# Designing a minibinder for a TPR repeat protein

The target is a TPR repeat family protein from Rickettsieae.

Target sequence: MLTDKYFNKENSFFQLRKYQEAIKKFNLAIKCNPYSAEAYINKGIALDKLGQHQEAIENYDIAIKYKPDSVEAYINKGISLKQLGQYQDAIKNYDIAIKYKPDSAEAYNNKGASLNDLGQYEEAIENYDIAIKYKPDSAKLILIKEIL

Starting binder sequence: SDDDEELSDEEQEELFEILSEMVDHILAGDLRGMVATARSALAKKKSKAYKKAFRKALALYKRFRKARGLPDYSDEELALIAEYEALLDADDDD

Computed backbone of the complex, before any changes:
């Protein structure tokens, strides 16, 4: 019991340091290749894990500048926007991801979640149903979290 | 806050597995399966957290049904919903 408490606290500090070290690694990668959309996306993901959602969005925007059809960058930008409560802007980014990859279960799932947060429940379900068609396990996880 | 039932990591994992089964039933439109899952879970453990999650599960089922354009509930479906709700409304005192 007490050991579990200390283990969980130490694990939390380890995770925080892990993401900070990841950002340092991606900064070095960006220095070596400033046009690598992947490096900016990965840095943005690490920033999101640290709760730095606005800075993550800035990195996703740089990734989109260098790879305008990056489905991953649009989805991750949408996720960060959702964390900031900017649900309509999140949906716009998921729609761009769907434009480039019409079978992206992840984009439909995340669009559904943002529609649900807006109270647009019927449209949210329509998007979840499309996501289920393409990748049922991913949609299932989102729905489990909704009823927790 | 009113979300004061603190679940251990093991209890959270168990609830997650139960809800995984419940979501399978929701996606399949399987009310009978939803009743069976709720009955089995509550027979093993009387939990306010389980009942809260199961109420949300029924609400999600209803939203799916409406979004899919299904017709009005049949008498059998209404009976299954009533049975489900009775499980959630039952007294925990034995």
């Amino acid at each position: 019991m007490l050991t579990d408490k200390y283990f969980n606290k130490e694990n939390s500090f380890f995770q925080l340091r892990k993401y900070q070290e990841a950002i340092k690694k991606f900064n070095l990668a960006i220095k070596c290749n400033p046009y690598s959309a992947e490096a900016y996306i990965n840095k943005g993901i690490a920033l999101d894990k640290l709760g730095q959602h606005q800075e993550a969005i800035e990195n996703y925007d740089i990734a989109i500048k260098y790879k305008p059809d990056s489905v991953e960058a649009y989805i991750n930008k949408g996720i960060s926007l959702k964390q900031l409560g900017q649900y309509q802007d999140a949906i716009k980014n998921y729609d761009i991801a769907i434009k480039y990859k019409p079978d992206s279960a992840e984009a439909y799932n995340n669009k559904g979640a943002s529609l649900n947060d807006l109270g647009q429940y019927e449209e949210a379900i329509e998007n979840y149903d499309i996501a289920i068609k393409y990748k049922p396990d991913s949609a299932k996880l989102i729905l489990i979290k909704e009823i927790l | 806050s009113d979300d004061d039932e603190e679940l251990s990591d093991e209890e959270q994992e168990e609830l997650f597995e139960i809800l995984s089964e419940m979501v399978d039933h929701i996606l399949a439109g399987d009310l009978r399966g939803m009743v069976a899952t709720a009955r089995s879970a509550l027979a093993k453990k009387k939990s306010k957290a389980y009942k809260k999650a199961f109420r949300k599960a029924l609400a999600l089922y209803k939203r799916f049904r409406k979004a899919r354009g299904l017709p009005d509930y049949s008498d059998e479906e209404l009976a299954l919903i009533a049975e489900y709700e009775a499980l959630l409304d039952a007294d925990d005192d034995d």

All structures and binding outcomes here are predictions from computer-generated interfaces, not measurements.

## 1. Tryptophan at position 63

Problem: The starting binder is the first parent sequence. What does tryptophan in place of Arg63, on its third helix, do?

Solution: The modelled interface deteriorates, and the mutation is dropped. Arg63 rests against the target's Tyr121, whereas the tryptophan design has no reliably predicted position on the target. A rigid double ring may fit poorly where a flexible chain lay.

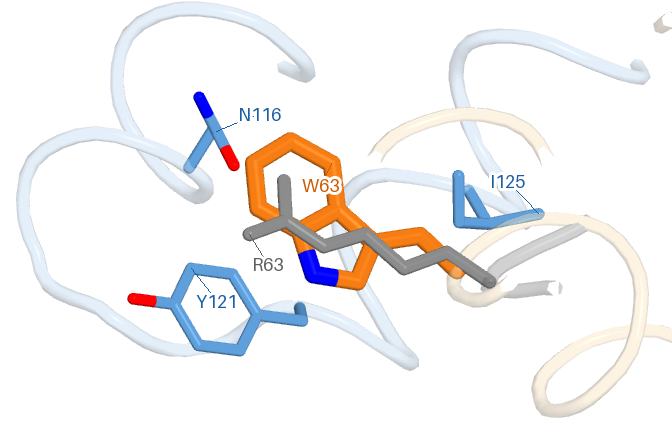
Tryptophan (orange) in place of the binder's Arg63 (gray), with the target's Asn116, Tyr121 and Ile125 in blue. The close-ups each come from a single predicted structure, whose polar contacts are dashed; the text counts only contacts that most of the models share.

## 2. Tyrosine at position 63

Problem: How does the binder fare with tyrosine in place of Arg63?

Solution: Again the modelled interface deteriorates, so arginine stays. Its contact with the target's Tyr121 gives way to an uncertain binding arrangement. Tyrosine could in principle stack on that ring, but the two designs together suggest that this spot is ill suited to aromatic side chains.

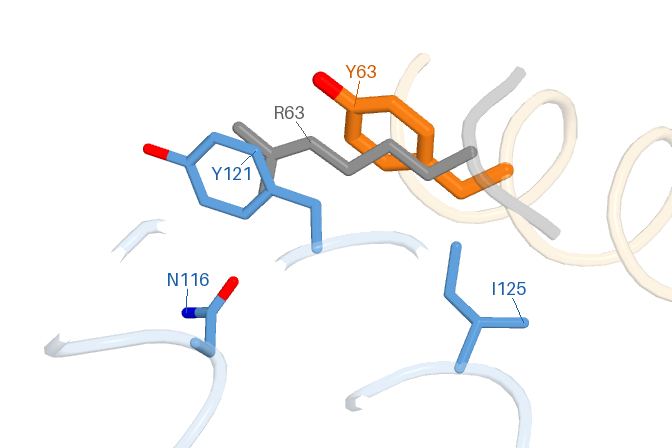
Tyrosine in place of the binder's Arg63, with the target's Asn116, Tyr121 and Ile125.

## 3. Histidine at position 64

Problem: One step along the binder's third helix, what comes of histidine in place of Phe64?

Solution: The modelled interface deteriorates, and phenylalanine is retained. Phe64 nestles among the target's Ile125, Asp129, Ile132 and Leu143, while the histidine design cannot be placed with confidence. A smaller, more polar ring is probably a poorer match for this mostly hydrophobic patch.

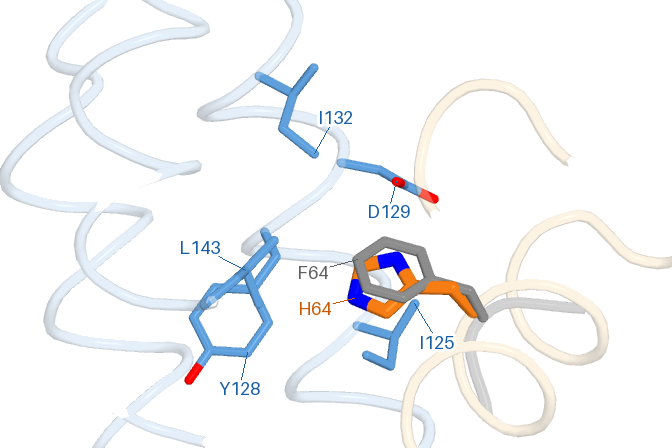
Histidine in place of the binder's Phe64, overlaid on the parent's pose, with the target's Ile125, Tyr128, Asp129, Ile132 and Leu143.

## 4. Positions 9, 57 and 60

Problem: What if the binder takes serine in place of Asp9 on helix 1, plus valine in place of both Ala57 and Leu60 on helix 3?

Solution: The modelled interface deteriorates, and none of the three is kept. In the parent sequence, Asp9 has no lasting contact, Ala57 grazes the target's Ile147, and Leu60 lies against the target's Leu143 and Ile147. The new design yields no dependable complex. Valine has less reach than leucine and favors helices less than leucine or alanine, but no single mutation can be blamed.

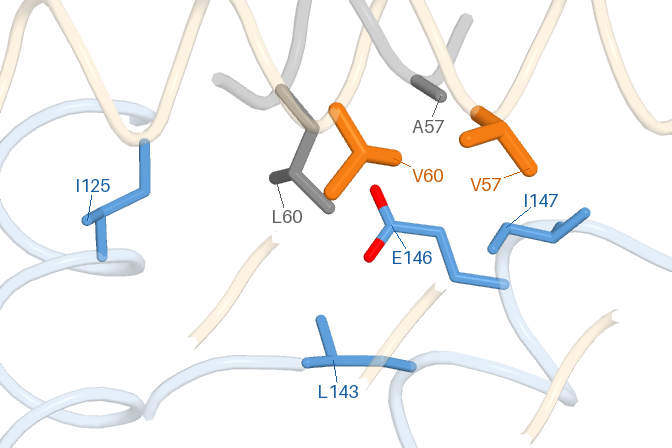
Valine in place of the binder's Leu60 and Ala57, with the target's Ile125, Leu143, Glu146 and Ile147.

## 5. Proline at position 57

Problem: What is the effect of proline in place of Ala57, within the binder's third helix?

Solution: The modelled interface deteriorates, so alanine remains. Ala57 only brushes the target's Ile147, yet with proline the binder's placement becomes uncertain. Proline lacks the backbone hydrogen that helical hydrogen bonds require, so it may distort a helix that carries much of the interface.

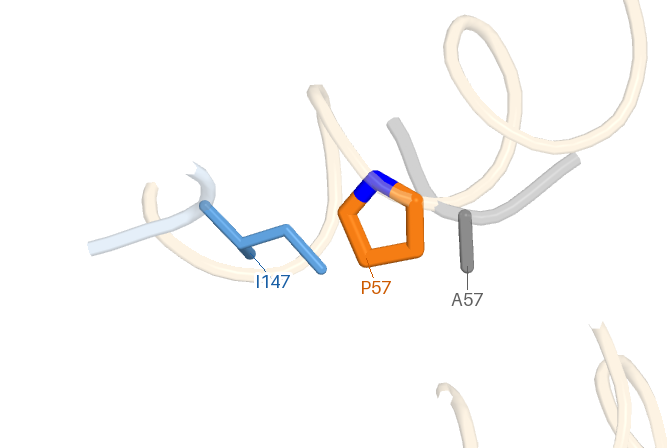
Proline in place of the binder's Ala57, with the target's Ile147.

## 6. Positions 9, 19 and 27

Problem: On the binder's first helix, how do tryptophan in place of Asp9, glutamine in place of Leu19 and glutamate in place of Leu27 fare together?

Solution: The modelled interface deteriorates, and the parent sequence stands. Leu19 ordinarily meets the target's Ile147 and Leu148, and Leu27 its Ile132 and Leu143, while Asp9 has no regular partner. No trustworthy arrangement emerges for the new design. A charge at position 27, facing hydrophobic side chains, is a plausible cost, though this design does not isolate it.

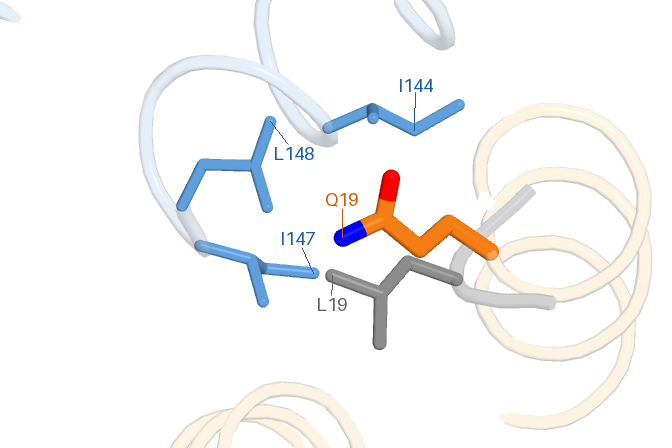
Glutamine in place of the binder's Leu19, with the target's Ile144, Ile147 and Leu148.

## 7. Proline at position 53

Problem: What happens with proline in place of Ala53, on the binder's third helix?

Solution: The modelled interface holds steady, and the mutation is not adopted. Ala53 skims the target's Ile147, whereas proline leans on the target's Leu148 for no clear gain. Position 53 comes a turn earlier in the helix than 57, which may be why proline is tolerated here.

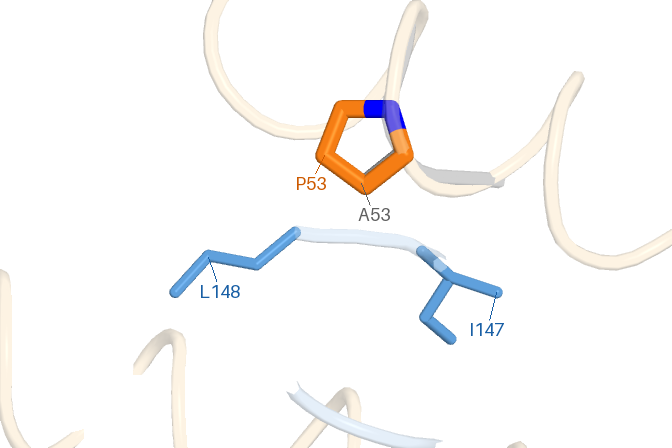
Proline in place of the binder's Ala53, with the target's Ile147 and Leu148.

## 8. Leucine at position 63

Problem: How does the binder respond to leucine in place of Arg63?

Solution: The modelled interface improves, and this design becomes the parent sequence. Where arginine lay against the target's Tyr121, leucine settles on the target's Ile125. Since tryptophan and tyrosine both fare worse, shape seems to matter as well as hydrophobicity: a compact aliphatic side chain may fit where a ring cannot.

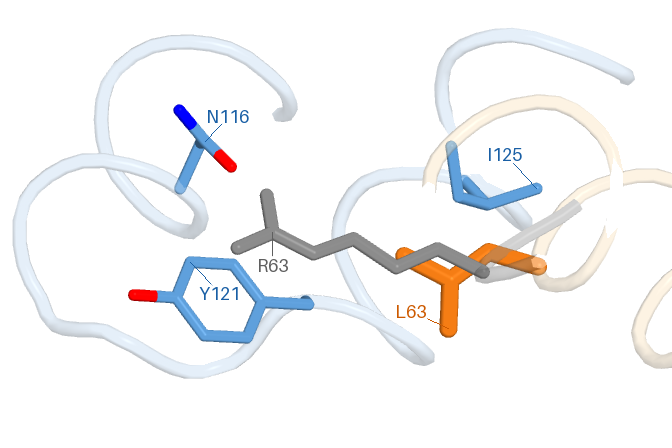
Leucine in place of the binder's Arg63, with the target's Asn116, Tyr121 and Ile125.

## 9. Lysine at position 26

Problem: What does lysine in place of Ile26 do on the binder's first helix?

Solution: The modelled interface deteriorates sharply, and isoleucine stays. Ile26 makes only glancing contact with the target's Ile147, too little to explain why the lysine design has no dependable fit. Isoleucine may instead support the binder's own hydrophobic core, where a charge would be costly.

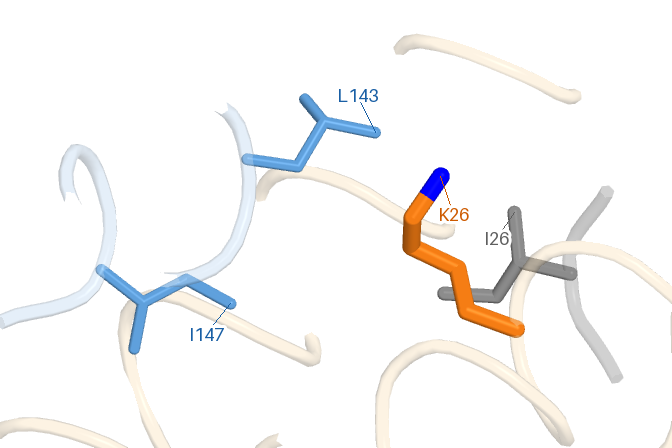
Lysine in place of the binder's Ile26, with the target's Leu143 and Ile147.

## 10. Tyrosine at position 66

Problem: Late in the binder's third helix, what follows from tyrosine in place of Lys66?

Solution: The modelled interface deteriorates, so the mutation is discarded. Lys66 lies along the target's Glu122 and forms a salt bridge with it, while the tyrosine design's position is unresolved. Tyrosine removes the charge and adds a bulky ring. The ring may be hard to accommodate, and this result alone does not show that the charge is needed.

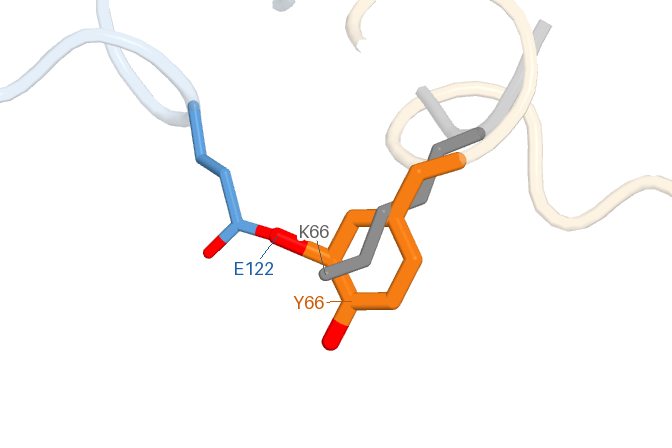
Tyrosine in place of the binder's Lys66, with the target's Glu122.

## 11. Serine at position 19

Problem: What about serine in place of Leu19, on the binder's first helix?

Solution: The modelled interface is essentially unchanged, and leucine is retained. Serine still touches the target's Ile147 and Leu148, and the binder's neighboring Ser20 gains contact with the target's Ile144. That gain may offset the lost hydrophobic bulk.

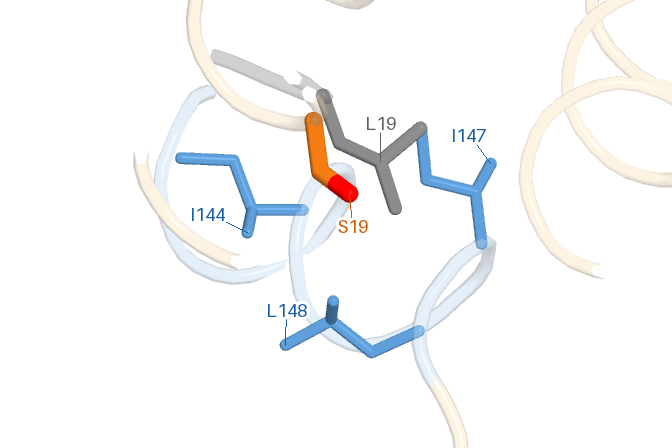
Serine in place of the binder's Leu19, with the target's Ile144, Ile147 and Leu148.

## 12. Methionine at position 60

Problem: How does methionine in place of Leu60 play out on the binder's third helix?

Solution: The modelled interface improves, making this the new parent sequence. Methionine keeps leucine's partners on the target, Leu143 and Ile147, and the binder's Lys56 gains a hydrogen bond to the backbone of that same Ile147. The flexible, unbranched side chain may let the helix settle more favorably.

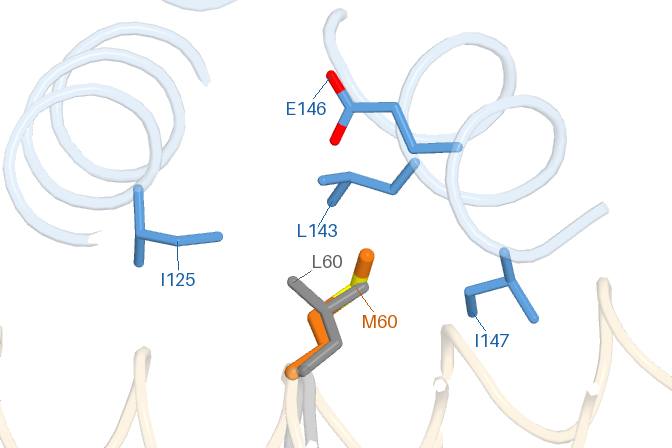
Methionine in place of the binder's Leu60, with the target's Ile125, Leu143, Glu146 and Ile147.

## 13. Isoleucine at position 27

Problem: What results from isoleucine in place of Leu27, on the binder's first helix?

Solution: The modelled interface improves, and the mutation is carried forward. In the current parent sequence, Leu27 rests only on the target's Ile132. Isoleucine also reaches the target's Leu143, a contact leucine made in the starting binder. The two side chains are the same size, so the benefit probably comes from where they branch.

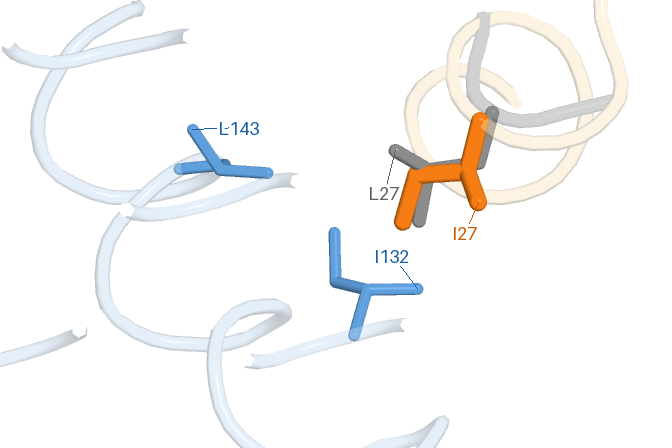
Isoleucine in place of the binder's Leu27, with the target's Ile132 and Leu143.

## 14. Valine at position 37

Problem: On the binder's second helix, what does valine in place of Thr37 do?

Solution: The modelled interface stays about level, and the parent sequence is kept. Neither residue has a persistent contact with the target, so exchanging a hydroxyl for a methyl group here appears to matter little.

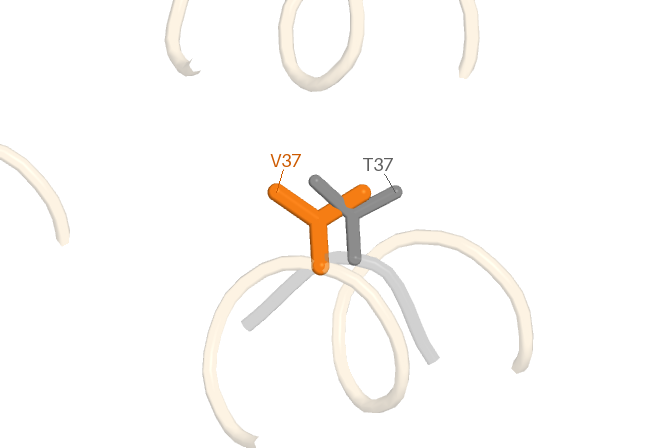
Valine in place of the binder's Thr37, with no target residue near enough to show.

## 15. Positions 37, 53 and 66

Problem: What if the binder combines valine in place of Thr37, lysine in place of Ala53 and valine in place of Lys66?

Solution: The modelled interface improves, and all three enter the parent sequence. Ala53 scarcely reached the target's Ile147, but Lys53 lies against both it and the target's Leu148, presumably using its long hydrocarbon stem. Val66 keeps contact with the target's Glu122 without the salt bridge, which is thus dispensable in this combination. Val37 still has no stable partner and was neutral alone. That points toward positions 53 and 66, though their contributions cannot be separated.

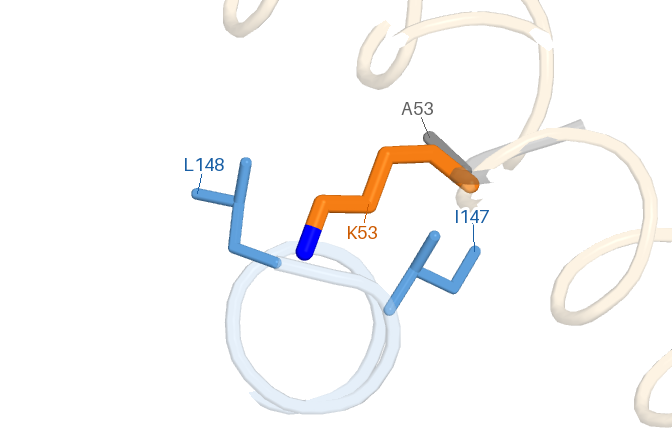
Lysine in place of the binder's Ala53, with the target's Ile147 and Leu148.

## 16. Glutamate at position 9

Problem: Early in the binder's first helix, what comes of glutamate in place of Asp9?

Solution: The modelled interface remains much the same, so aspartate stays. The mutation lengthens the side chain while preserving its charge, and neither version engages the target consistently.

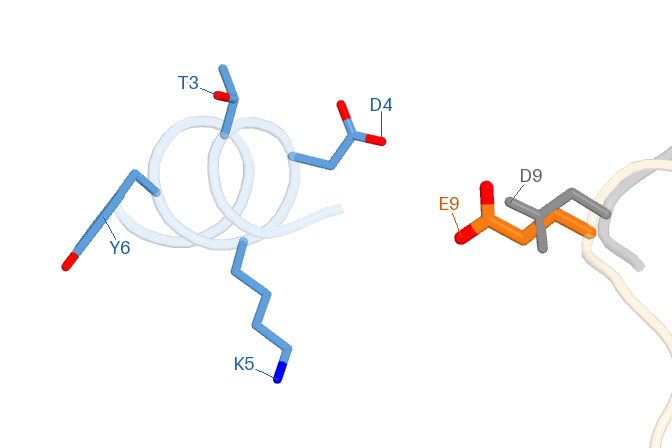
Glutamate in place of the binder's Asp9, with the target's Thr3, Asp4, Lys5 and Tyr6.

## 17. Lysine at position 26 in a new background

Problem: With the parent sequence changed since design 9, how does lysine in place of the binder's Ile26 fare?

Solution: Once more the modelled interface deteriorates severely, and lysine is rejected. Ile26 still has only a faint contact with the target's Ile147, and the lysine design again cannot be reliably positioned. The repeat is consistent with a role in the binder's own fold.

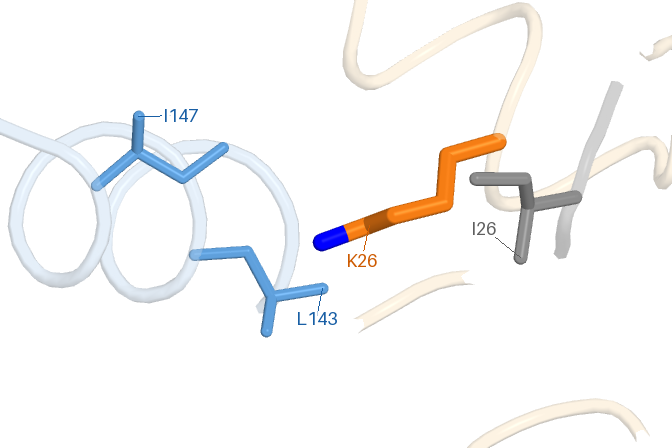
Lysine in place of the binder's Ile26, with the target's Leu143 and Ile147.

## 18. Leucine at position 60

Problem: What happens when the binder returns to leucine in place of Met60?

Solution: The modelled interface deteriorates, so methionine is kept. Both residues contact the target's Leu143 and Ile147. With leucine, the binder's Ala67 gains contact with the target's Ile125, but the binder's Lys56 loses its hydrogen bond to the target's Ile147 backbone. This mirrors design 12 and suggests that methionine helps position that bond.

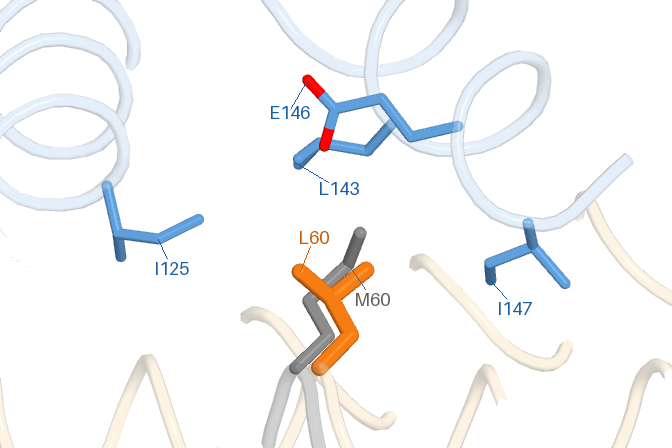
Leucine in place of the binder's Met60, with the target's Ile125, Leu143, Glu146 and Ile147.

## What this target wants from a binder

Design 15 is the best overall, with a confidently predicted interface that improves greatly on the start. It carries isoleucine in place of Leu27, valine in place of Thr37, lysine in place of Ala53, methionine in place of Leu60, leucine in place of Arg63 and valine in place of Lys66.

Final binder sequence: SDDDEELSDEEQEELFEILSEMVDHIIAGDLRGMVAVARSALAKKKSKAYKKKFRKALAMYKLFRVARGLPDYSDEELALIAEYEALLDADDDD

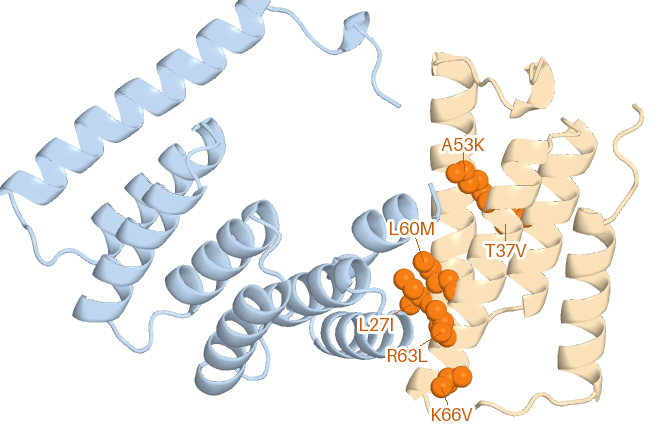
The final complex, with the target in pale blue, the binder in pale orange and the side chains that differ from the start as orange spheres.

The predictions favor a binder whose first and third helices cover the target's hydrophobic surface with well-shaped nonpolar side chains. At the center, the binder's Phe64, Ile27 and Met60 converge on the target's Leu143, while the binder's Leu63 covers the target's Tyr121, Glu122 and Ile125. The binder's Leu15, Phe16, Leu19, Val23 and Lys53 extend the coverage across the target's Leu141, Ile144, Ile147 and Leu148, although position 19 also tolerates serine.

Polar contacts border this patch. The binder's Ser20 and Asp24 engage the target's Lys140, its Arg68 pairs with the target's Asp129, and its Lys56 bonds to the backbone of the target's Ile147. None of these is mutated here, so their importance is inferred from the modelled structure.

The predictions disfavor aromatic rings at binder position 63, tyrosine at 66, histidine at 64, proline at 57 and, most strongly, lysine at 26. They favor keeping the helices intact and adjusting hydrophobic shape: isoleucine at 27, flexible methionine at 60 and compact leucine at 63, around phenylalanine at 64.